# Exploring a minibinder's interface with TraB

The target was the conjugal transfer protein TraB from Streptomyces.

Target sequence: MDAQHETEVTLDDTLDVLEELTAQSFKAHETCNKLAAKARDLRYELDDLAADLRSTHNVIGRLTGAAMAKLAESMELLARKADEMATKSLTAAELSESAENAMFDAYRPLQQATEDAGLAVPAARVHNEN

Starting binder: MIKKISKKYQKKFKKRIIKKVPKYMVKFVFDDDFEDQIESVVEMFERKYIRSGKPSKRRRKLIKELREFLEELREFEKEIAKIVKLLEKL

Predicted complex (target, then binder):
């Protein structure tokens, strides 16, 4: 486009990225909670079936039960990782939202100066402009 | 209408944002062994290595749920990849 819009596009691009990052981080938070819950439901089911199979004198049943028990342990490890990611995703969403607000607040005085120089339209934050 | 914000000022804001956004969001790693463990259990039930009898309804449901869960994990990896790309733009 033009060189002046490149500078303003960089600021606007940063705000757009932060807005999308906020939305995607909240979504990841919800998905991690769902994944953790489902992994634990699967762990319960695997542990229950593994106990039934490992109680037999059948070598094949005991081998299947051992494989299921190992997968159940991996499901719980994944659930713990998903819990940790859920917390970190929420933190990232809140930080990204706070950063959006901080950049927007820094932008507002520049918008007011532009409007005072040539426009009759009131500034975007009426509370602070009165 | 819109006034330019200096690149120095933008750089200071980006540095503060990057320091506060945890880098551990950048990578969500599933071990390839985890997917192999799921397929191993599924193969044991489907190929009758383990039993000569029919799998129960409960076991068939478990196989379906394991496969659905694996697909959900693959979709989540795409969600994380989107977040990684967004962080790289900052």
């Amino acid at each position: 486009m033009d060189a002046q819009h490149e500078t303003e596009v960089t600021l606007d691009d940063t705000l757009d990225v932060l807005e999308e990052l906020t939305a995607q981080s909240f979504k990841a938070h919800e998905t991690c909670n769902k994944l953790a819950a489902k992994a634990r439901d699967l762990r319960y089911e695997l542990d229950d079936l593994a106990a039934d199979l490992r109680s037999t004198h059948n070598v094949i049943g005991r081998l299947t039960g051992a494989a299921m028990a190992k997968l159940a342990e991996s499901m719980e490890l994944l659930a713990r990782k998903a819990d940790e990611m859920a917390t970190k995703s929420l933190t990232a969403a809140e930080l990204s939202e706070s950063a959006e607000n901080a950049m927007f607040d820094a932008y507002r005085p520049l918008q007011q100066a532009t409007e005072d120089a040539g426009l009759a339209v009131p500034a975007a934050r009426v509370h602070n402009e009165n | 209408m819109i006034k330019k914000i200096s690149k120095k000022y933008q750089k200071k804001f980006k540095k503060r944002i990057i320091k506060k956004v945890p880098k551990y969001m950048v990578k969500f790693v599933f071990d390839d062994d985890f997917e192999d463990q799921i397929e191993s259990v599924v193969e044991m039930f489907e190929r009758k290595y383990i039993r000569s009898g029919k799998p129960s309804k409960r076991r068939r449901k478990l196989i379906k749920e394991l496969r659905e869960f694996l697909e959900e994990l693959r979709e989540f990896e795409k969600e994380i990849a989107k977040i990684v790309k967004l962080l790289e733009k900052l």

Nothing here was measured: all structures and binding effects are computational predictions.

## The binder's outer helices and helix 2

The first candidate made the changes E79K+L86Y in the binder's helix 4. E79 had touched target K27 and hydrogen-bonded to T31, while L86 lay against target V17, E20, L21 and Q24. With both made, predicted recognition of the target deteriorated sharply. K79 kept the hydrogen bond, but Y86 lost target V17 and L21. Lysine beside the target's positive K27 and an oversized tyrosine were both plausible causes.

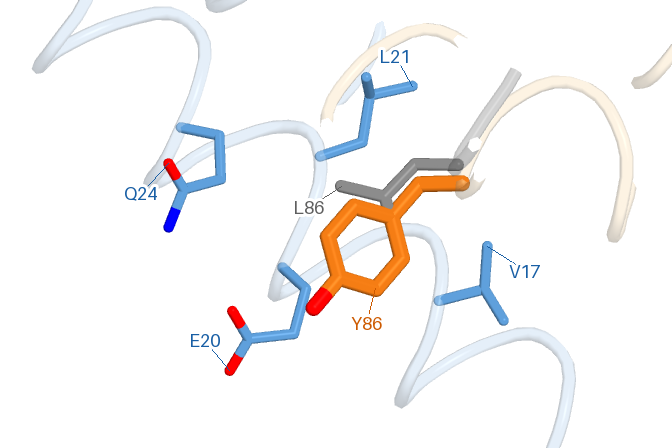
L86Y beside target V17, E20, L21 and Q24, with the old side chain gray, the new one orange and target residues blue. The close-ups each come from a single predicted structure, whose polar contacts are dashed; the text counts only contacts that most of the models share.

K4L+Y24N changed a helix 1 lysine that grazed target T7 and a helix 2 tyrosine resting on target K88. When these were introduced, modelled binding was essentially unchanged. The binder shifted, leaving L4 without a steady partner and N24 just brushing target K81. Neither original side chain appeared essential.

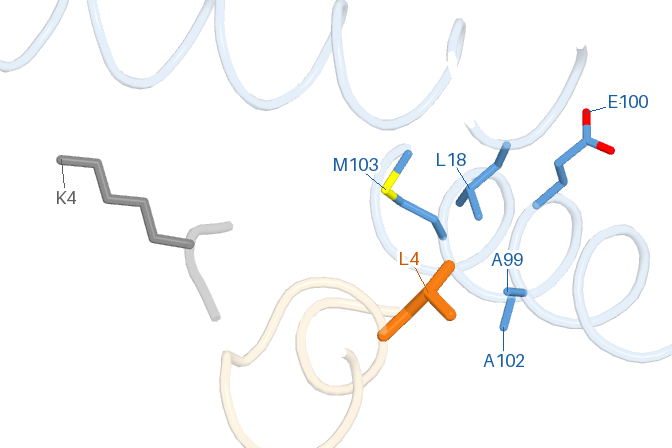
K4L near target L18, A99 and M103, with the old binder laid onto the new pose.

In M25F+E65K, M25 of helix 2 had met target S89 and A92, and E65 of helix 4 had hardly reached target L42. The pair yielded a binder predicted to grip more firmly, and it became the working design. F25 lay against target M85 and S89, while K65 packed against target L42 and formed a salt bridge with E45. An aromatic ring suits methionine, and lysine complements glutamate, so either change could have helped.

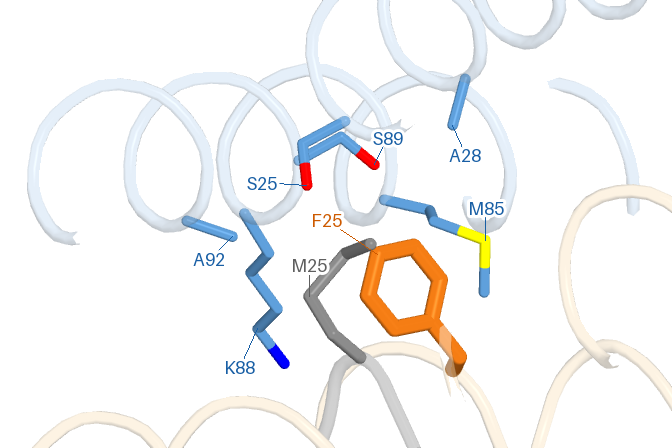
M25F among target M85, K88, S89 and A92.

S6W+F13I altered helix 1, where S6 had no lasting contact and F13 touched target A99 and A102. Predicted binding held, so the working design stayed. W6 spread across target T7, L11, M103, A106, Y107 and L110, and I13 met target A99 and M103. The contacts did not explain why so much new packing brought no gain.

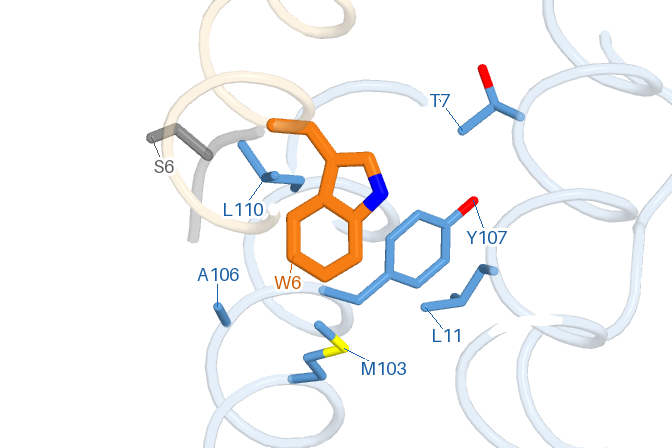
S6W with target L11, M103, Y107 and L110, the old binder laid onto the new pose.

## Along helices 3 and 4

D31S+K48E replaced a helix 2 aspartate salt-bridged to target K81 and a helix 3 lysine with no regular partner. The computed verdict for binding was no real change. Neither new residue held a contact, suggesting that the bridge was dispensable, as ion pairs exposed to water often are.

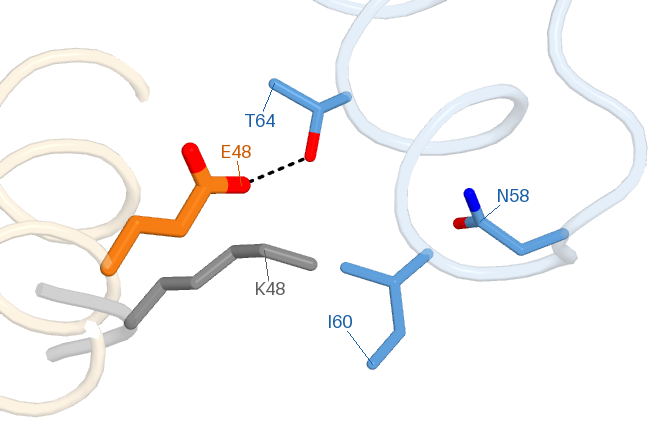
K48E near target N58, I60 and T64.

Next came F45I+L73Q. F45 in helix 3 had covered target T64 and M68, and L73 in helix 4 had met target L35 and L78. Recognition was predicted to continue about as before. I45 retained target M68, while Q73 only skimmed the two leucines. These positions apparently tolerated some loss of packing.

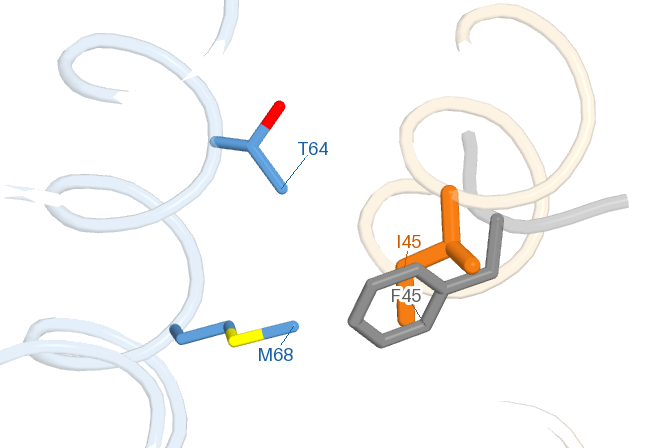
F45I beside target T64 and M68.

I2S+Q37I changed I2, which just reached target L110, and helix 3's Q37, which lay on target K70 and hydrogen-bonded to S74. When the pair entered the working design, modelled binding weakened. S2 had no stable contact, and I37 merely grazed target S74. Isoleucine's side chain cannot hydrogen-bond, a likely cost, although I2S may have contributed.

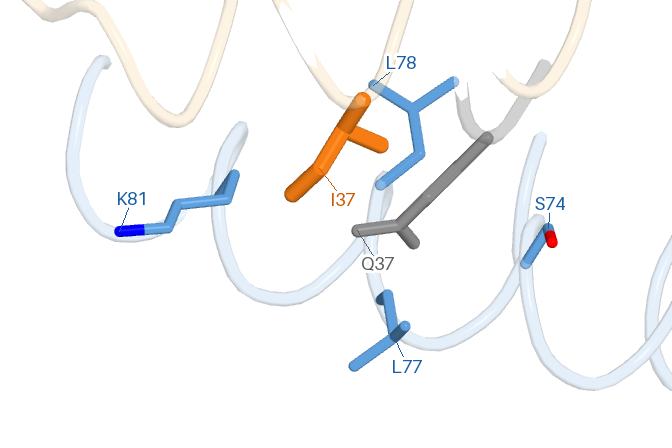
Q37I near target S74, L77 and L78, with the old binder laid onto the new pose.

F69A+E79Y returned to helix 4. F69 had nestled among target L35, K38, A39, L42, M75 and L78, and E79 had met target K27 and T31. This yielded a binder expected to grip far less firmly. The pose moved, A69 scarcely reached target L35 and L42, and Y79 touched target K27 and A28 without the T31 hydrogen bond. Emptying a largely hydrophobic pocket was the likeliest cause, though F69A was never tested alone.

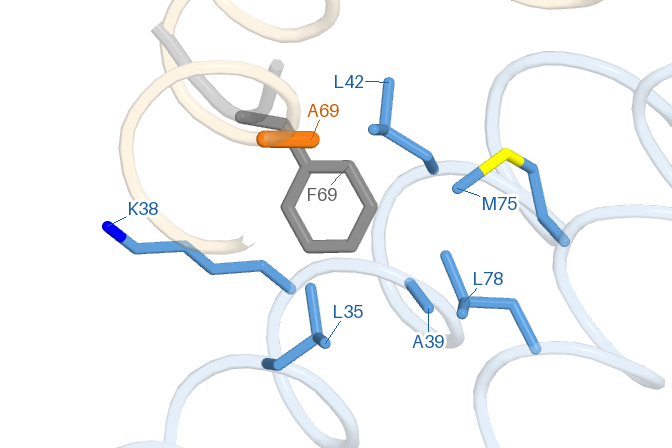
F69A amid target L35, K38, A39, L42, M75 and L78.

Q37L+L86I replaced the glutamine bonded to target S74 and the leucine spanning target V17 to Q24. Predicted binding worsened. L37 moved to target L71, and I86 lost target V17, although binder K89 gained a salt bridge to target E20. Both nonpolar replacements of Q37 had now accompanied a decline, consistent with a useful hydrogen bond, but isoleucine's branching may also have fitted poorly at 86.

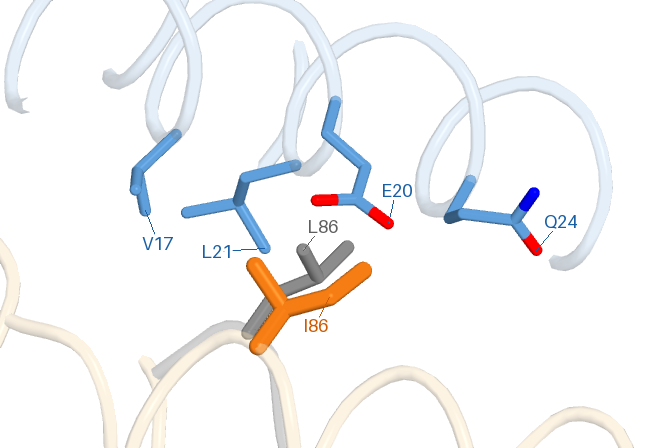
L86I beside target V17, E20, L21 and Q24.

F45H+I83K changed the ring on target T64 and M68 and a helix 4 isoleucine on target Q24. The modelled verdict was impairment. H45 kept only M68, as I45 had without penalty, while K83 reached target L21 and hydrogen-bonded to S25. Placing polar groups against hydrophobic surfaces may have cost more than that bond returned.

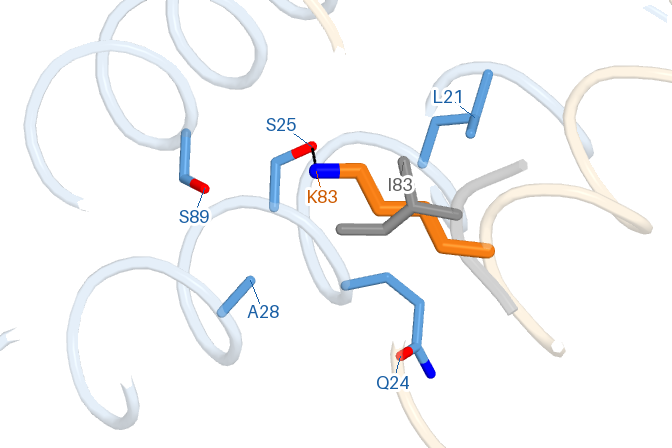
K83 from the I83K change, near target L21, Q24 and S25.

In R59V+E79L, both in helix 4, R59 had only brushed target L49 and L53, while E79 held its bond to target T31. Predicted recognition continued largely unaltered. V59 grazed target L49, and L79 lay on target Q24, K27 and A28. The hydrogen bond thus seemed replaceable, perhaps because leucine's packing compensated.

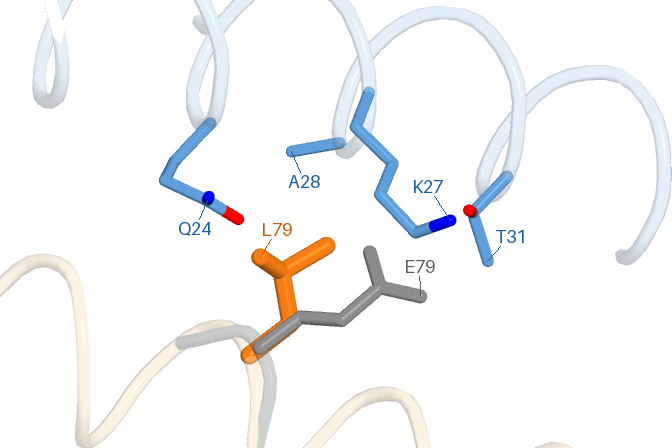
E79L with target Q24, K27, A28 and T31.

## Helices 1 and 2 and their junction

Q10N+I17N changed Q10 in helix 1, which touched target M103, and I17 in the following loop, which touched target L95 and S96. When these were introduced, computed binding improved, and this candidate became the working design. Neither asparagine kept a steady contact, but the binder resettled, bringing its I2 onto target L11 and its I5 onto target A102 and M103. The benefit was probably indirect, through a better-seated helix 1, and could not be assigned to either change.

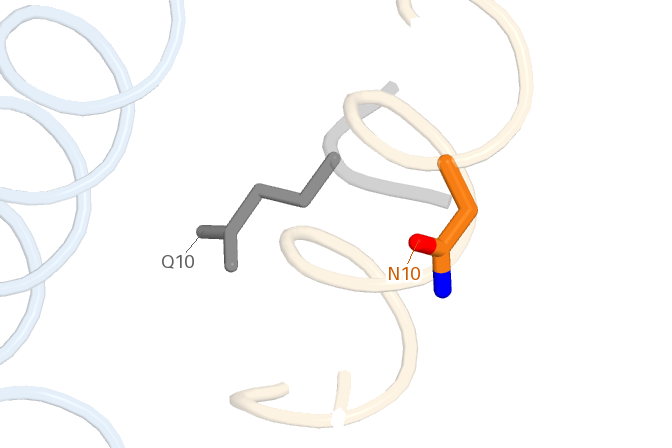
Q10N, with the old binder laid onto the new pose and no target residue close enough to draw.

K7P+F28V replaced K7 in helix 1, which had no consistent partner, and F28 in helix 2, which covered target L77, L78 and K81. The resulting binder was predicted to grip less firmly. P7 remained unengaged, V28 met target M85 instead, and the shifted binder lost the recently gained I2 and I5 contacts. Proline tends to disrupt helices, and valine was probably too short for the leucine patch.

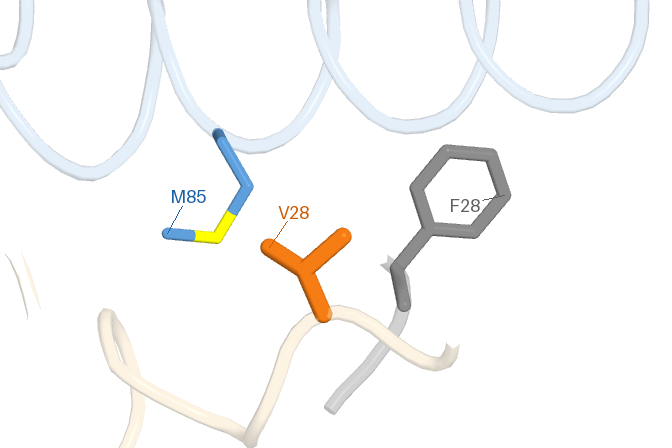
F28V beside target M85, with the old binder laid onto the new pose.

I2S+K7P paired the same proline with a change at I2, which now packed against target T10, L11, T14 and Y107. Modelled binding worsened. Neither S2 nor P7 engaged the target, binder I5 again lost target A102 and M103, and binder Y9 lost its hydrogen bond to target S98. Removing a hydrophobic anchor, distorting helix 1, or both could explain this.

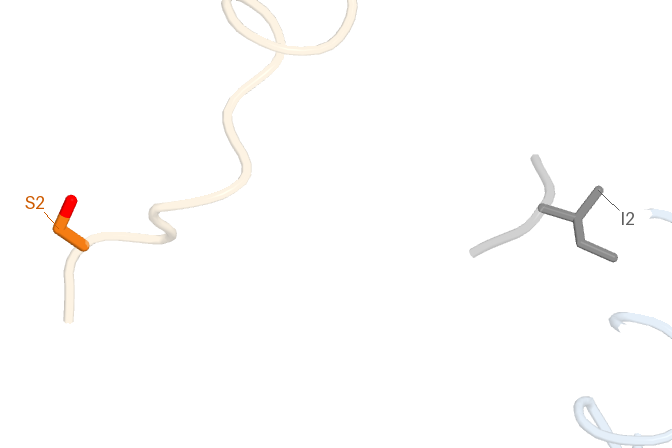
I2S, with the old binder laid onto the new pose and no target residue near enough to show.

F28W+E79L changed the ring on target L77, L78 and K81 and the glutamate on target K27 and T31. The predicted verdict was weaker binding. W28 kept the same partners and L79 packed as it had earlier, but binder F25 lost target L78 and binder I38 lost target M75. Since E79L had been tolerated in an earlier background, the larger ring crowding its neighbours was a reasonable suspect.

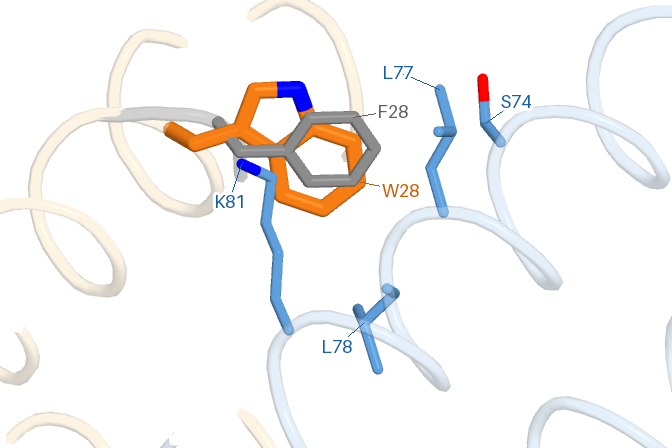
F28W beside target S74, L77, L78 and K81.

F28V+E79L changed the same two residues, with the same original partners. Recognition was predicted to deteriorate. V28 touched only target K81, abandoning both leucines, while L79 again met target Q24, K27 and A28. Phenylalanine seemed the best size tried at 28, although every replacement came with a second change.

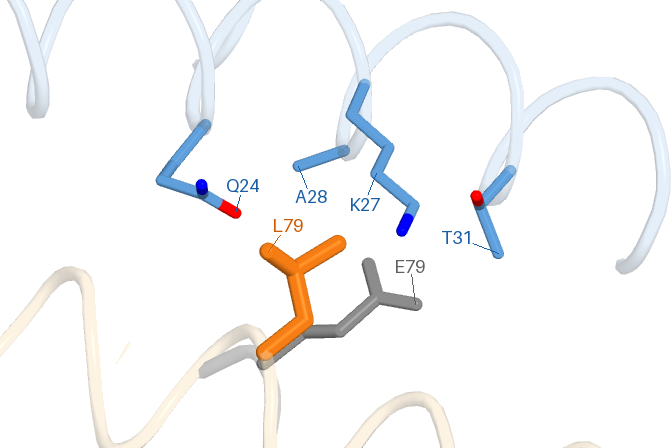
E79L against target Q24, K27, A28 and T31.

## The interface as a whole

The best design overall carried Q10N+I17N+M25F+E65K. It was predicted to bind better than the starting design, with a confidently modelled interface.

Final binder: MIKKISKKYNKKFKKRNIKKVPKYFVKFVFDDDFEDQIESVVEMFERKYIRSGKPSKRRRKLIKKLREFLEELREFEKEIAKIVKLLEKL

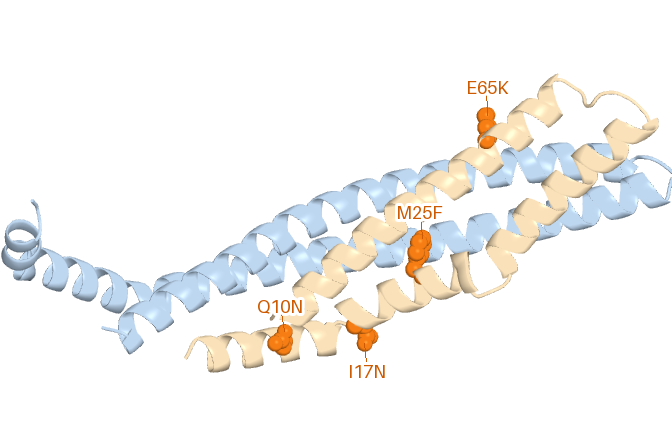
The final complex, with the target pale blue, the binder pale orange and the side chains that differ from the start as orange spheres.

The predictions favored well-fitted hydrophobic side chains along the target's helices: binder F69 in the pocket around target L35, L42, M75 and L78, F28 on target L77 and L78, F25 by target M85, and L86 on target V17 and L21. In the final pose, binder I2 and I5 seated helix 1, with asparagines at 10 and 17. Binder F34, V41 and F76 also packed against the target but were never varied.

The favored polar partners were binder Q37 for target S74 and a positive residue at 65 for target E45. Because changes came in pairs, these assignments remained inferences. The predictions argued against shrinking F69, resizing F28, replacing L86, making 37 nonpolar or putting proline in helix 1, and cast doubt on lysine at 79 or 83 and histidine at 45. Extra contacts alone, as with W6, did not ensure better predicted binding.